Reshaping a minibinder against an electron transfer protein from Synechococcus elongatus

Target sequence: MDFPRLMDRMLGHVTRTLGEPVIYKRGEATYTLPGVFQSKHAMIDPDTGMGVQSNQPICGIRLSDLPVTPKVGDRLIVRGVNYRIAETQEDGNVGVLLVLQNA

Starting 65-residue binder: DILLKKLKKELKKEKNPKKAEKIAFKYAIKRFKKIGIKEVIVKYAKKIFKLLRKDIKELVEMFSN

Computed backbone of the complex, before any changes:
């Protein structure tokens, strides 16, 4: 087994065990996959270097669980709430962080 | 990838299997931090270590001499 496939398998185990079902939507297409959702998270303010808590929800997913590449403007339904994807942050072609906003 | 280069160097030097597994697990946690799941993994660290134990051993074997 090569390194990328091992990382993908590890993320698969983590998302299936610690995640919850989320629904990814682009137009009429919908896909259900595990996601690790957090309604609040800590981040560093790039202007001050100080820690802050963001109220933007985030959701980490495995890219192998989707047949499409996530993009800004797609929708994610989590716990019945329809979020808009405001930003994506990929990690080595294995996972992606979805930064979410209401609306 | 700086994180992966560091992992490779550390695993080539480490002769103790238990210490090597800790190094590999720490790398996995740091890697998954980038997609926002570090806090959840840290909260369930014992469960995740058990879940990933075979994967961690494979990662160690991949880069050990």
């Amino acid at each position: 087994m090569d390194f990328p496939r091992l990382m993908d398998r590890m993320l698969g185990h983590v998302t299936r065990t610690l995640g919850e079902p989320v629904i990814y939507k682009r137009g009429e297409a919908t896909y259900t996959l595990p996601g690790v959702f957090q309604s609040k998270h800590a981040m560093i303010d790039p202007d001050t270097g100080m820690g802050v808590q963001s109220n933007q929800p985030i959701c980490g997913i495995r890219l192998s669980d989707l047949p499409v590449t996530p993009k800004v403007g797609d929708r994610l339904i989590v716990r019945g709430v329809n979020y808009r994807i405001a930003e994506t942050q990929e990690d080595g072609n294995v996972g992606v962080l979805l930064v979410l906003q209401n609306a | 990838d700086i994180l992966l280069k560091k992992l490779k160097k550390e695993l080539k030097k480490e002769k103790n299997p238990k210490k090597a597994e800790k190094i590999a697990f720490k790398y996995a946690i740091k890697r998954f931090k980038k997609i926002g799941i570090k806090e959840v993994i840290v909260k369930y660290a014992k469960k995740i270590f058990k879940l990933l134990r075979k994967d961690i051993k494979e990662l160690v074997e991949m880069f050990s001499n």

The site combined a target helix, running from Phe3 to Leu18, with strands carrying Val36, Gln38, Asp91 and Leu97. The binder met it mainly with its second and third helices. Each round made substitutions in the best binder so far, the template. All structures and outcomes here are model predictions, untested by experiment.

With Arg31→Ile, Phe32→Val and Leu51→Ser in round 1, the binder was expected to bind far less tightly. In the template, Arg31 had paired with the target's Asp91, Phe32 had covered its Met10 and Leu11, and Leu51 had rested on its His13 and Thr17. The variant could not be placed reliably, perhaps because a charge pair and hydrophobic bulk went together.

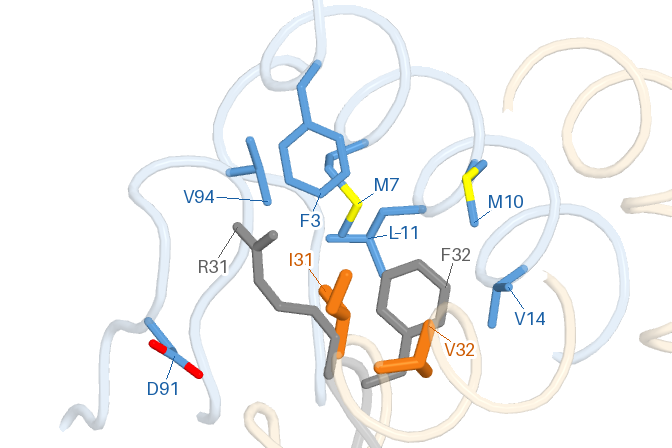
Arg31→Ile and Phe32→Val near Met7, Met10, Leu11 and Asp91, with old side chains gray, new ones orange and target residues blue. Each close-up shows one of several predicted models, with close polar atoms joined by dashes; some don't hold up in repeat predictions, and the text doesn't count them.

What Lys5→Glu and Lys34→Arg did to predicted binding in round 2 was essentially nothing. Position 5, in the first helix, made no lasting contact either way. Arg34, in the second, added a salt bridge to the target's Asp91, which lysine had only leaned against, but the template stayed unchanged.

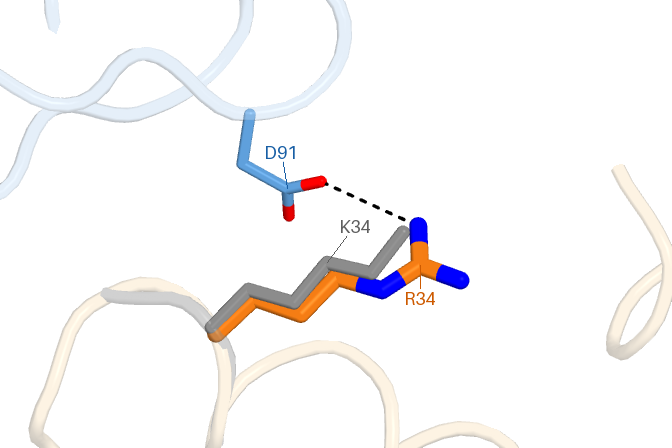
Lys34→Arg beside the target's Asp91.

For round 3's Phe32→Ala and Ile35→Ala variant, the modelled interface bound much worse. Ile35 had lain across the target's Leu11, Gly95, Val96 and Leu97, next to Phe32. No dependable binding mode emerged, presumably because two methyl groups could not cover that hydrophobic patch.

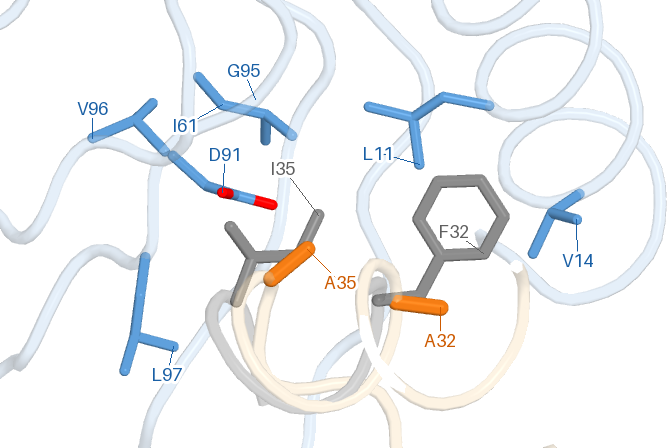
Phe32→Ala and Ile35→Ala laid onto the template's pose, near the target's Leu11, Val14 and Leu97.

In round 4, the Ala28→Trp, Val40→Tyr and Ile41→Met variant's predicted affinity was maintained. Trp28 reached the target's Met7, Met10, Leu11 and Val14, where alanine had only grazed Met10. However, position 40 lost the target's Gln38, position 41 lost its Val14, and the binder's Phe32 traded Met10 for Val94. Gains and losses may have cancelled, and none of these substitutions was kept.

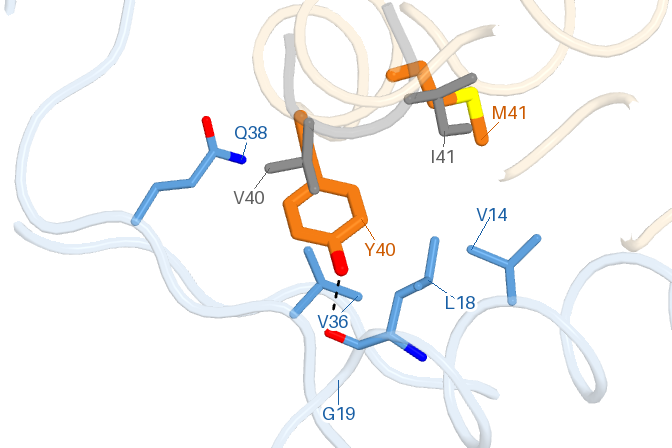
Val40→Tyr and Ile41→Met near the target's Val14, Leu18, Val36 and Gln38.

Round 5 assessed Leu52→Met and Glu58→Trp, and computed binding was weaker than the template's. Both lay in the third helix. Met52 kept the target's Met10 and His13 but missed Val14, while Trp58 gained the target's Met1 and gave up a salt bridge to its Arg9. Either loss could have mattered.

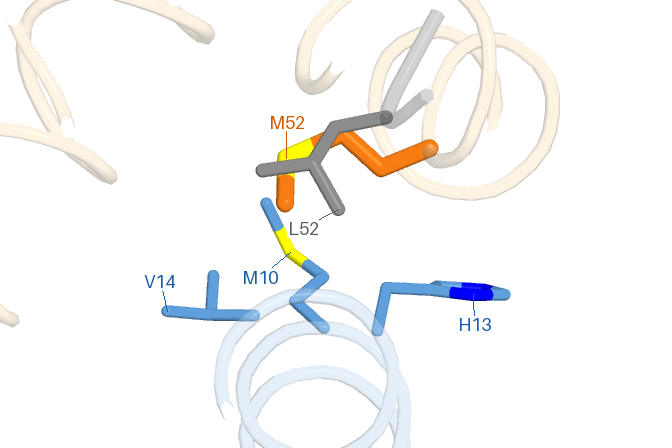
Leu52→Met against the target's Met10, His13 and Val14.

With Ile37→Met and Leu51→Ile in round 6, the binder was expected to bind more tightly. At the start of the third helix, Ile37 had touched only the target's Val36; the longer, flexible methionine also reached Leu11 and Gly60. Ile51 kept leucine's partners, and the binder's Phe32 picked up the target's Val14. Fuller hydrophobic packing seemed the likely reason, though neither substitution was tried alone. This variant became the template.

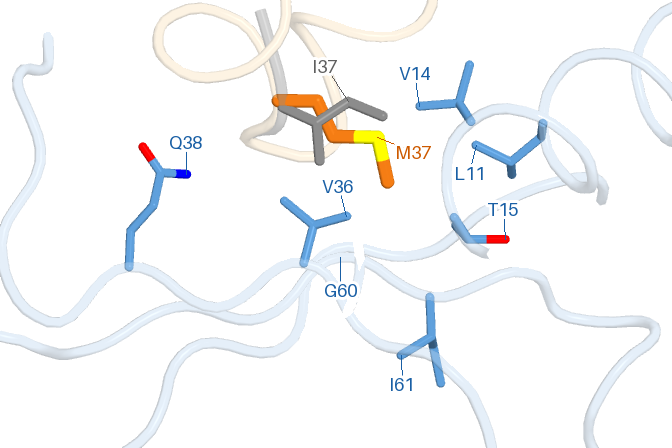
Ile37→Met among the target's Leu11, Val36 and Gly60.

What Gly36→Arg and Leu52→His did in round 7 was reduce predicted binding sharply. Arg36, in the loop between the second and third helices, kept glycine's backbone hydrogen bond to the target's Gln38 and added contacts with Ile58 and Leu97. The more polar His52, however, held only the target's His13, releasing Met10 and Val14. The binder shifted, and its Tyr27 left the target's Phe3 and Met7. Crowding at the loop or poorer packing at 52 might have been responsible.

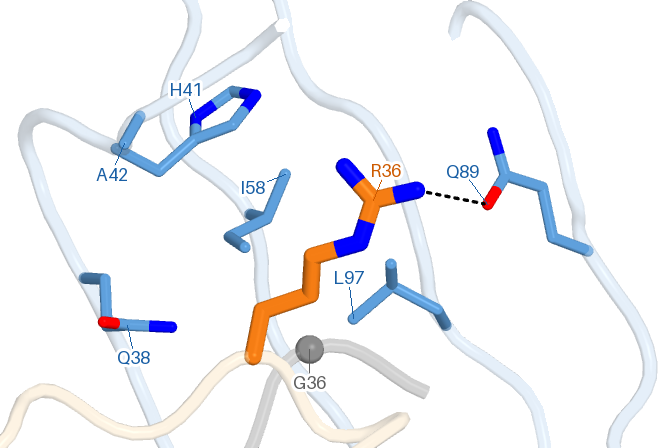
Gly36→Arg near the target's Gln38, Ile58 and Leu97.

For round 8's Tyr27→Arg, Asp55→Arg and Glu58→Met variant, the interface was predicted to bind far worse. Asp55 and Glu58 had both formed salt bridges with the target's Arg9, and Tyr27 had covered its Phe3 and Met7. No trustworthy complex was obtained. Removing both acids and facing Arg9 with another positive charge was plausibly costly, as was losing the aromatic ring.

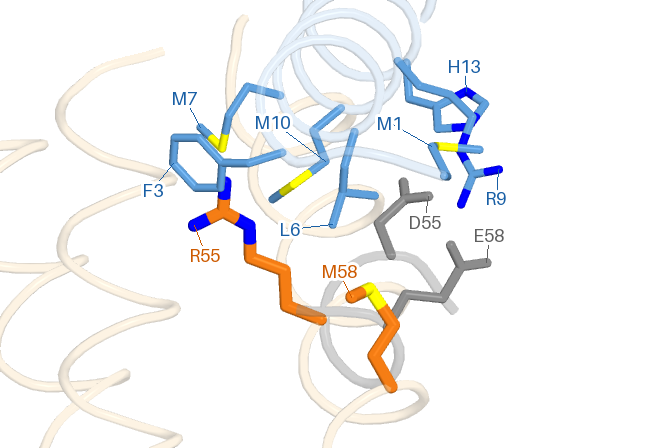
Asp55→Arg and Glu58→Met laid onto the template's pose, near the target's Leu6, Arg9 and Met10.

In round 9, the Tyr44→Leu and Leu52→Ala variant's predicted affinity decreased steeply. Tyr44 had rested on the target's Leu18, and Leu52 had spanned its Met10, His13 and Val14. The variant's position remained uncertain, but the smaller side chains probably left gaps along the target helix.

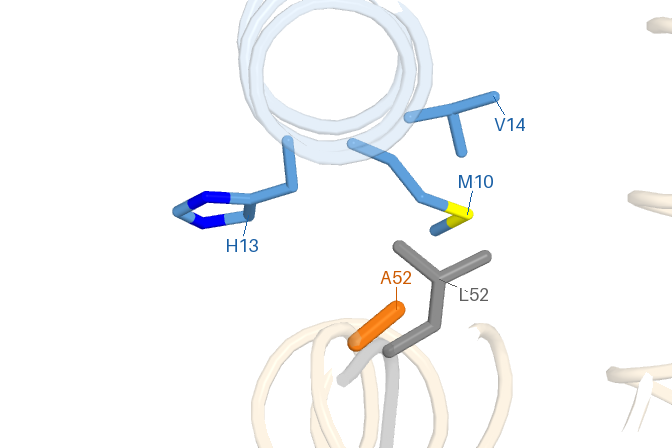
Leu52→Ala facing the target's Met10, His13 and Val14.

Round 10 examined Leu4→Phe, Asp55→Glu and Met62→Asp, and modelled binding was much weaker than the template's. Phe4 still met the target's Phe3, and Glu55 kept the Arg9 salt bridge and added a hydrogen bond to the target's His13. Asp62, though, abandoned methionine's contacts with the target's Asp2 and Phe3, and the binder's Tyr27 lost Phe3 and Met7. An acid may have been a poor match for that hydrophobic ring and its acidic neighbour.

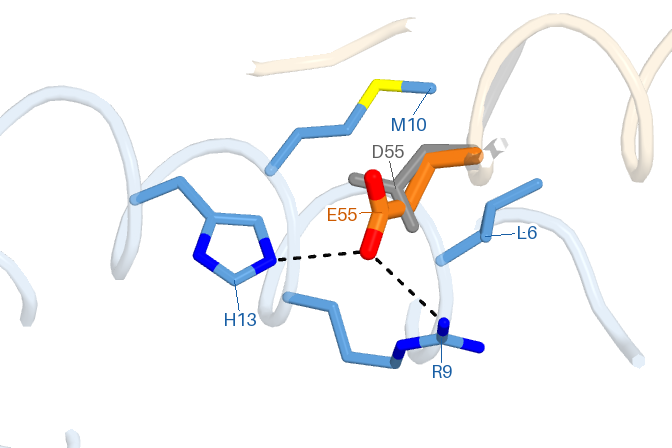
Asp55→Glu near the target's Leu6, Arg9, Met10 and His13.

With Ile2→Arg, Lys34→Arg and Ile41→Val in round 11, the binder was expected to bind more tightly. Arg34 again formed a salt bridge with the target's Asp91, while positions 2 and 41 had no persistent contact before or after. Since that bridge had brought no net gain alongside Lys5→Glu in round 2, the contacts did not fully explain the result. All three substitutions entered the template.

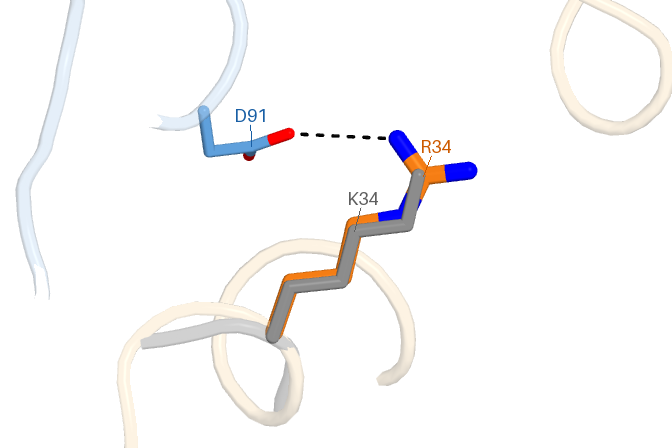
Lys34→Arg with the target's Asp91.

Round 12's Ala20→Ser and Lys38→Ser did essentially nothing to predicted binding. Position 20 stayed clear of the target, and the binder's Lys38 had only brushed the target's Gln38, so serine had little to disturb. The template was retained.

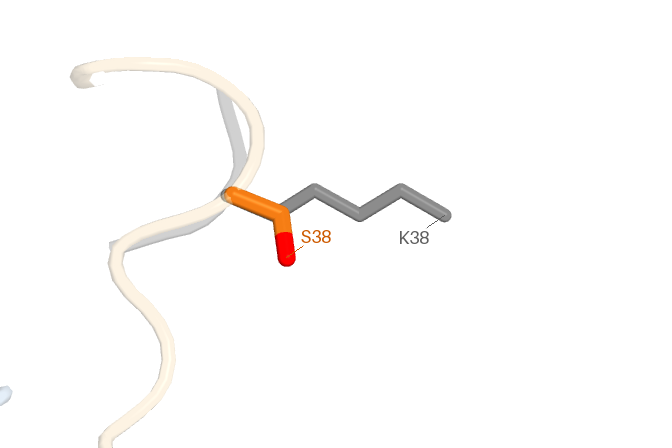
Lys38→Ser, with no target residue near enough to draw.

For round 13's Arg31→Ser and Glu58→Ala variant, the computed interface bound worse. Ser31 lost the salt bridge to the target's Asp91 and scarcely reached its Met7. Ala58 still touched the target's Leu6 but could not pair with Arg9. The result suggested that at least one of these side chains contributed through its charge or reach.

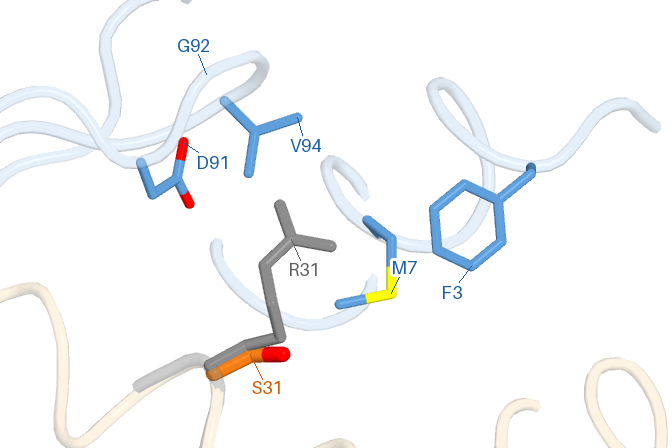
Arg31→Ser near the target's Met7 and Asp91.

In round 14, the Leu4→Asp and Leu52→Ser variant's predicted affinity fell a long way. Asp4 remained against the target's Phe3, putting a charge beside a nonpolar ring. Ser52 kept the target's Met10 but lost His13 and Val14. New binder contacts with Phe3 and Met7 apparently did not compensate. Each replacement of Leu52 had accompanied a decline, although always together with another substitution.

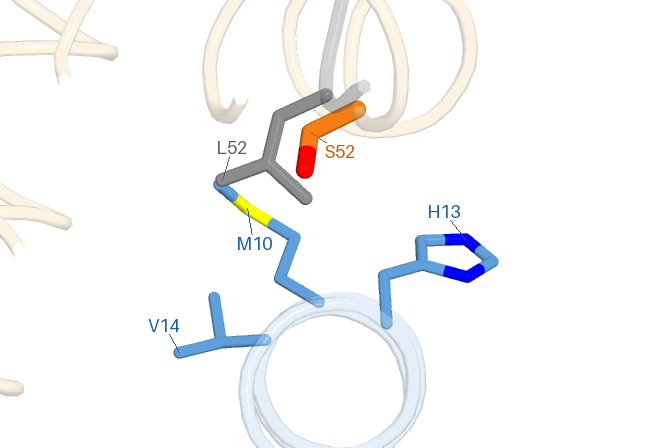
Leu52→Ser beside the target's Met10, His13 and Val14.

Round 15 tested Gly36→Lys and Glu39→Gln, and predicted binding was far weaker than the template's. Lys36 kept the backbone hydrogen bond to the target's Gln38 and reached His41, Ile58 and Leu97, but Gln39 lost glutamate's backbone hydrogen bond to Gln38. As in round 7, a long basic residue at 36 added contacts in a poorer design, hinting that the loop needed glycine's smallness or backbone freedom.

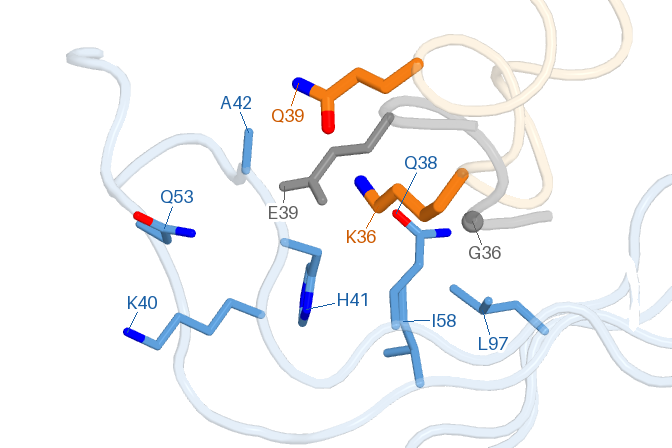
Gly36→Lys and Glu39→Gln near the target's Gln38, His41, Ile58 and Leu97.

With Asp55→Tyr and Met62→His in round 16, the binder was expected to bind much less tightly. Tyr55 lay along the target helix and hydrogen-bonded to its His13, but the Arg9 salt bridge vanished, and the binder's Leu52 lost His13 and Val14, possibly displaced by the ring. His62 exchanged packing on the target's Asp2 and Phe3 for a hydrogen bond to its Met1 backbone, apparently a poor trade.

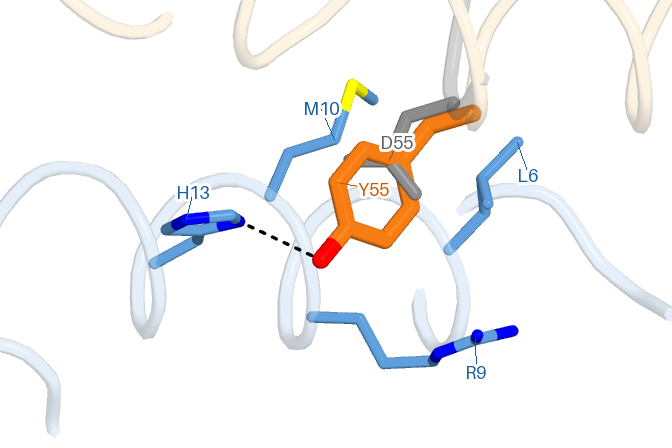
Asp55→Tyr near the target's Leu6, Arg9, Met10 and His13.

The best design was therefore the round 11 template, carrying Ile2→Arg, Lys34→Arg, Ile37→Met, Ile41→Val and Leu51→Ile. It was predicted to bind far better than the starting binder, through a confidently modelled interface.

Final sequence: DRLLKKLKKELKKEKNPKKAEKIAFKYAIKRFKRIGMKEVVVKYAKKIFKILRKDIKELVEMFSN

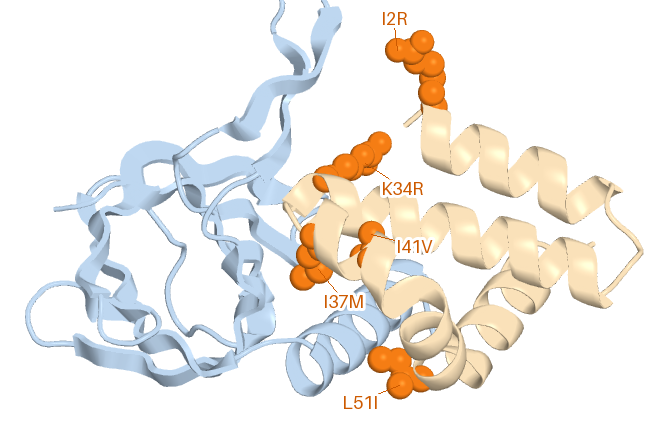
The final complex, with the target pale blue, the binder pale orange and side chains that differ from the start as orange spheres.

Although substitutions always came in groups, the predictions favored a continuous hydrophobic face. The binder's Phe32, Ile35 and Met37 gathered around the target's Leu11, its Leu52 and Ile51 followed the target helix from Met10 to Thr17, and its Tyr44 covered Leu18. The target's Phe3 was best served by nonpolar or aromatic partners such as the binder's Leu4, Tyr27 and Met62. Around this face, the predictions favored complementary charges: Arg31 and Arg34 for the target's Asp91, and Asp55 and Glu58 for its Arg9. They also favored keeping Gly36 and Glu39, both with backbone hydrogen bonds to the target's Gln38. They argued against shrinking 32, 35 or 52, putting polar groups at 52 or 62, removing the salt bridges, or placing a long side chain at 36, even when it made new contacts.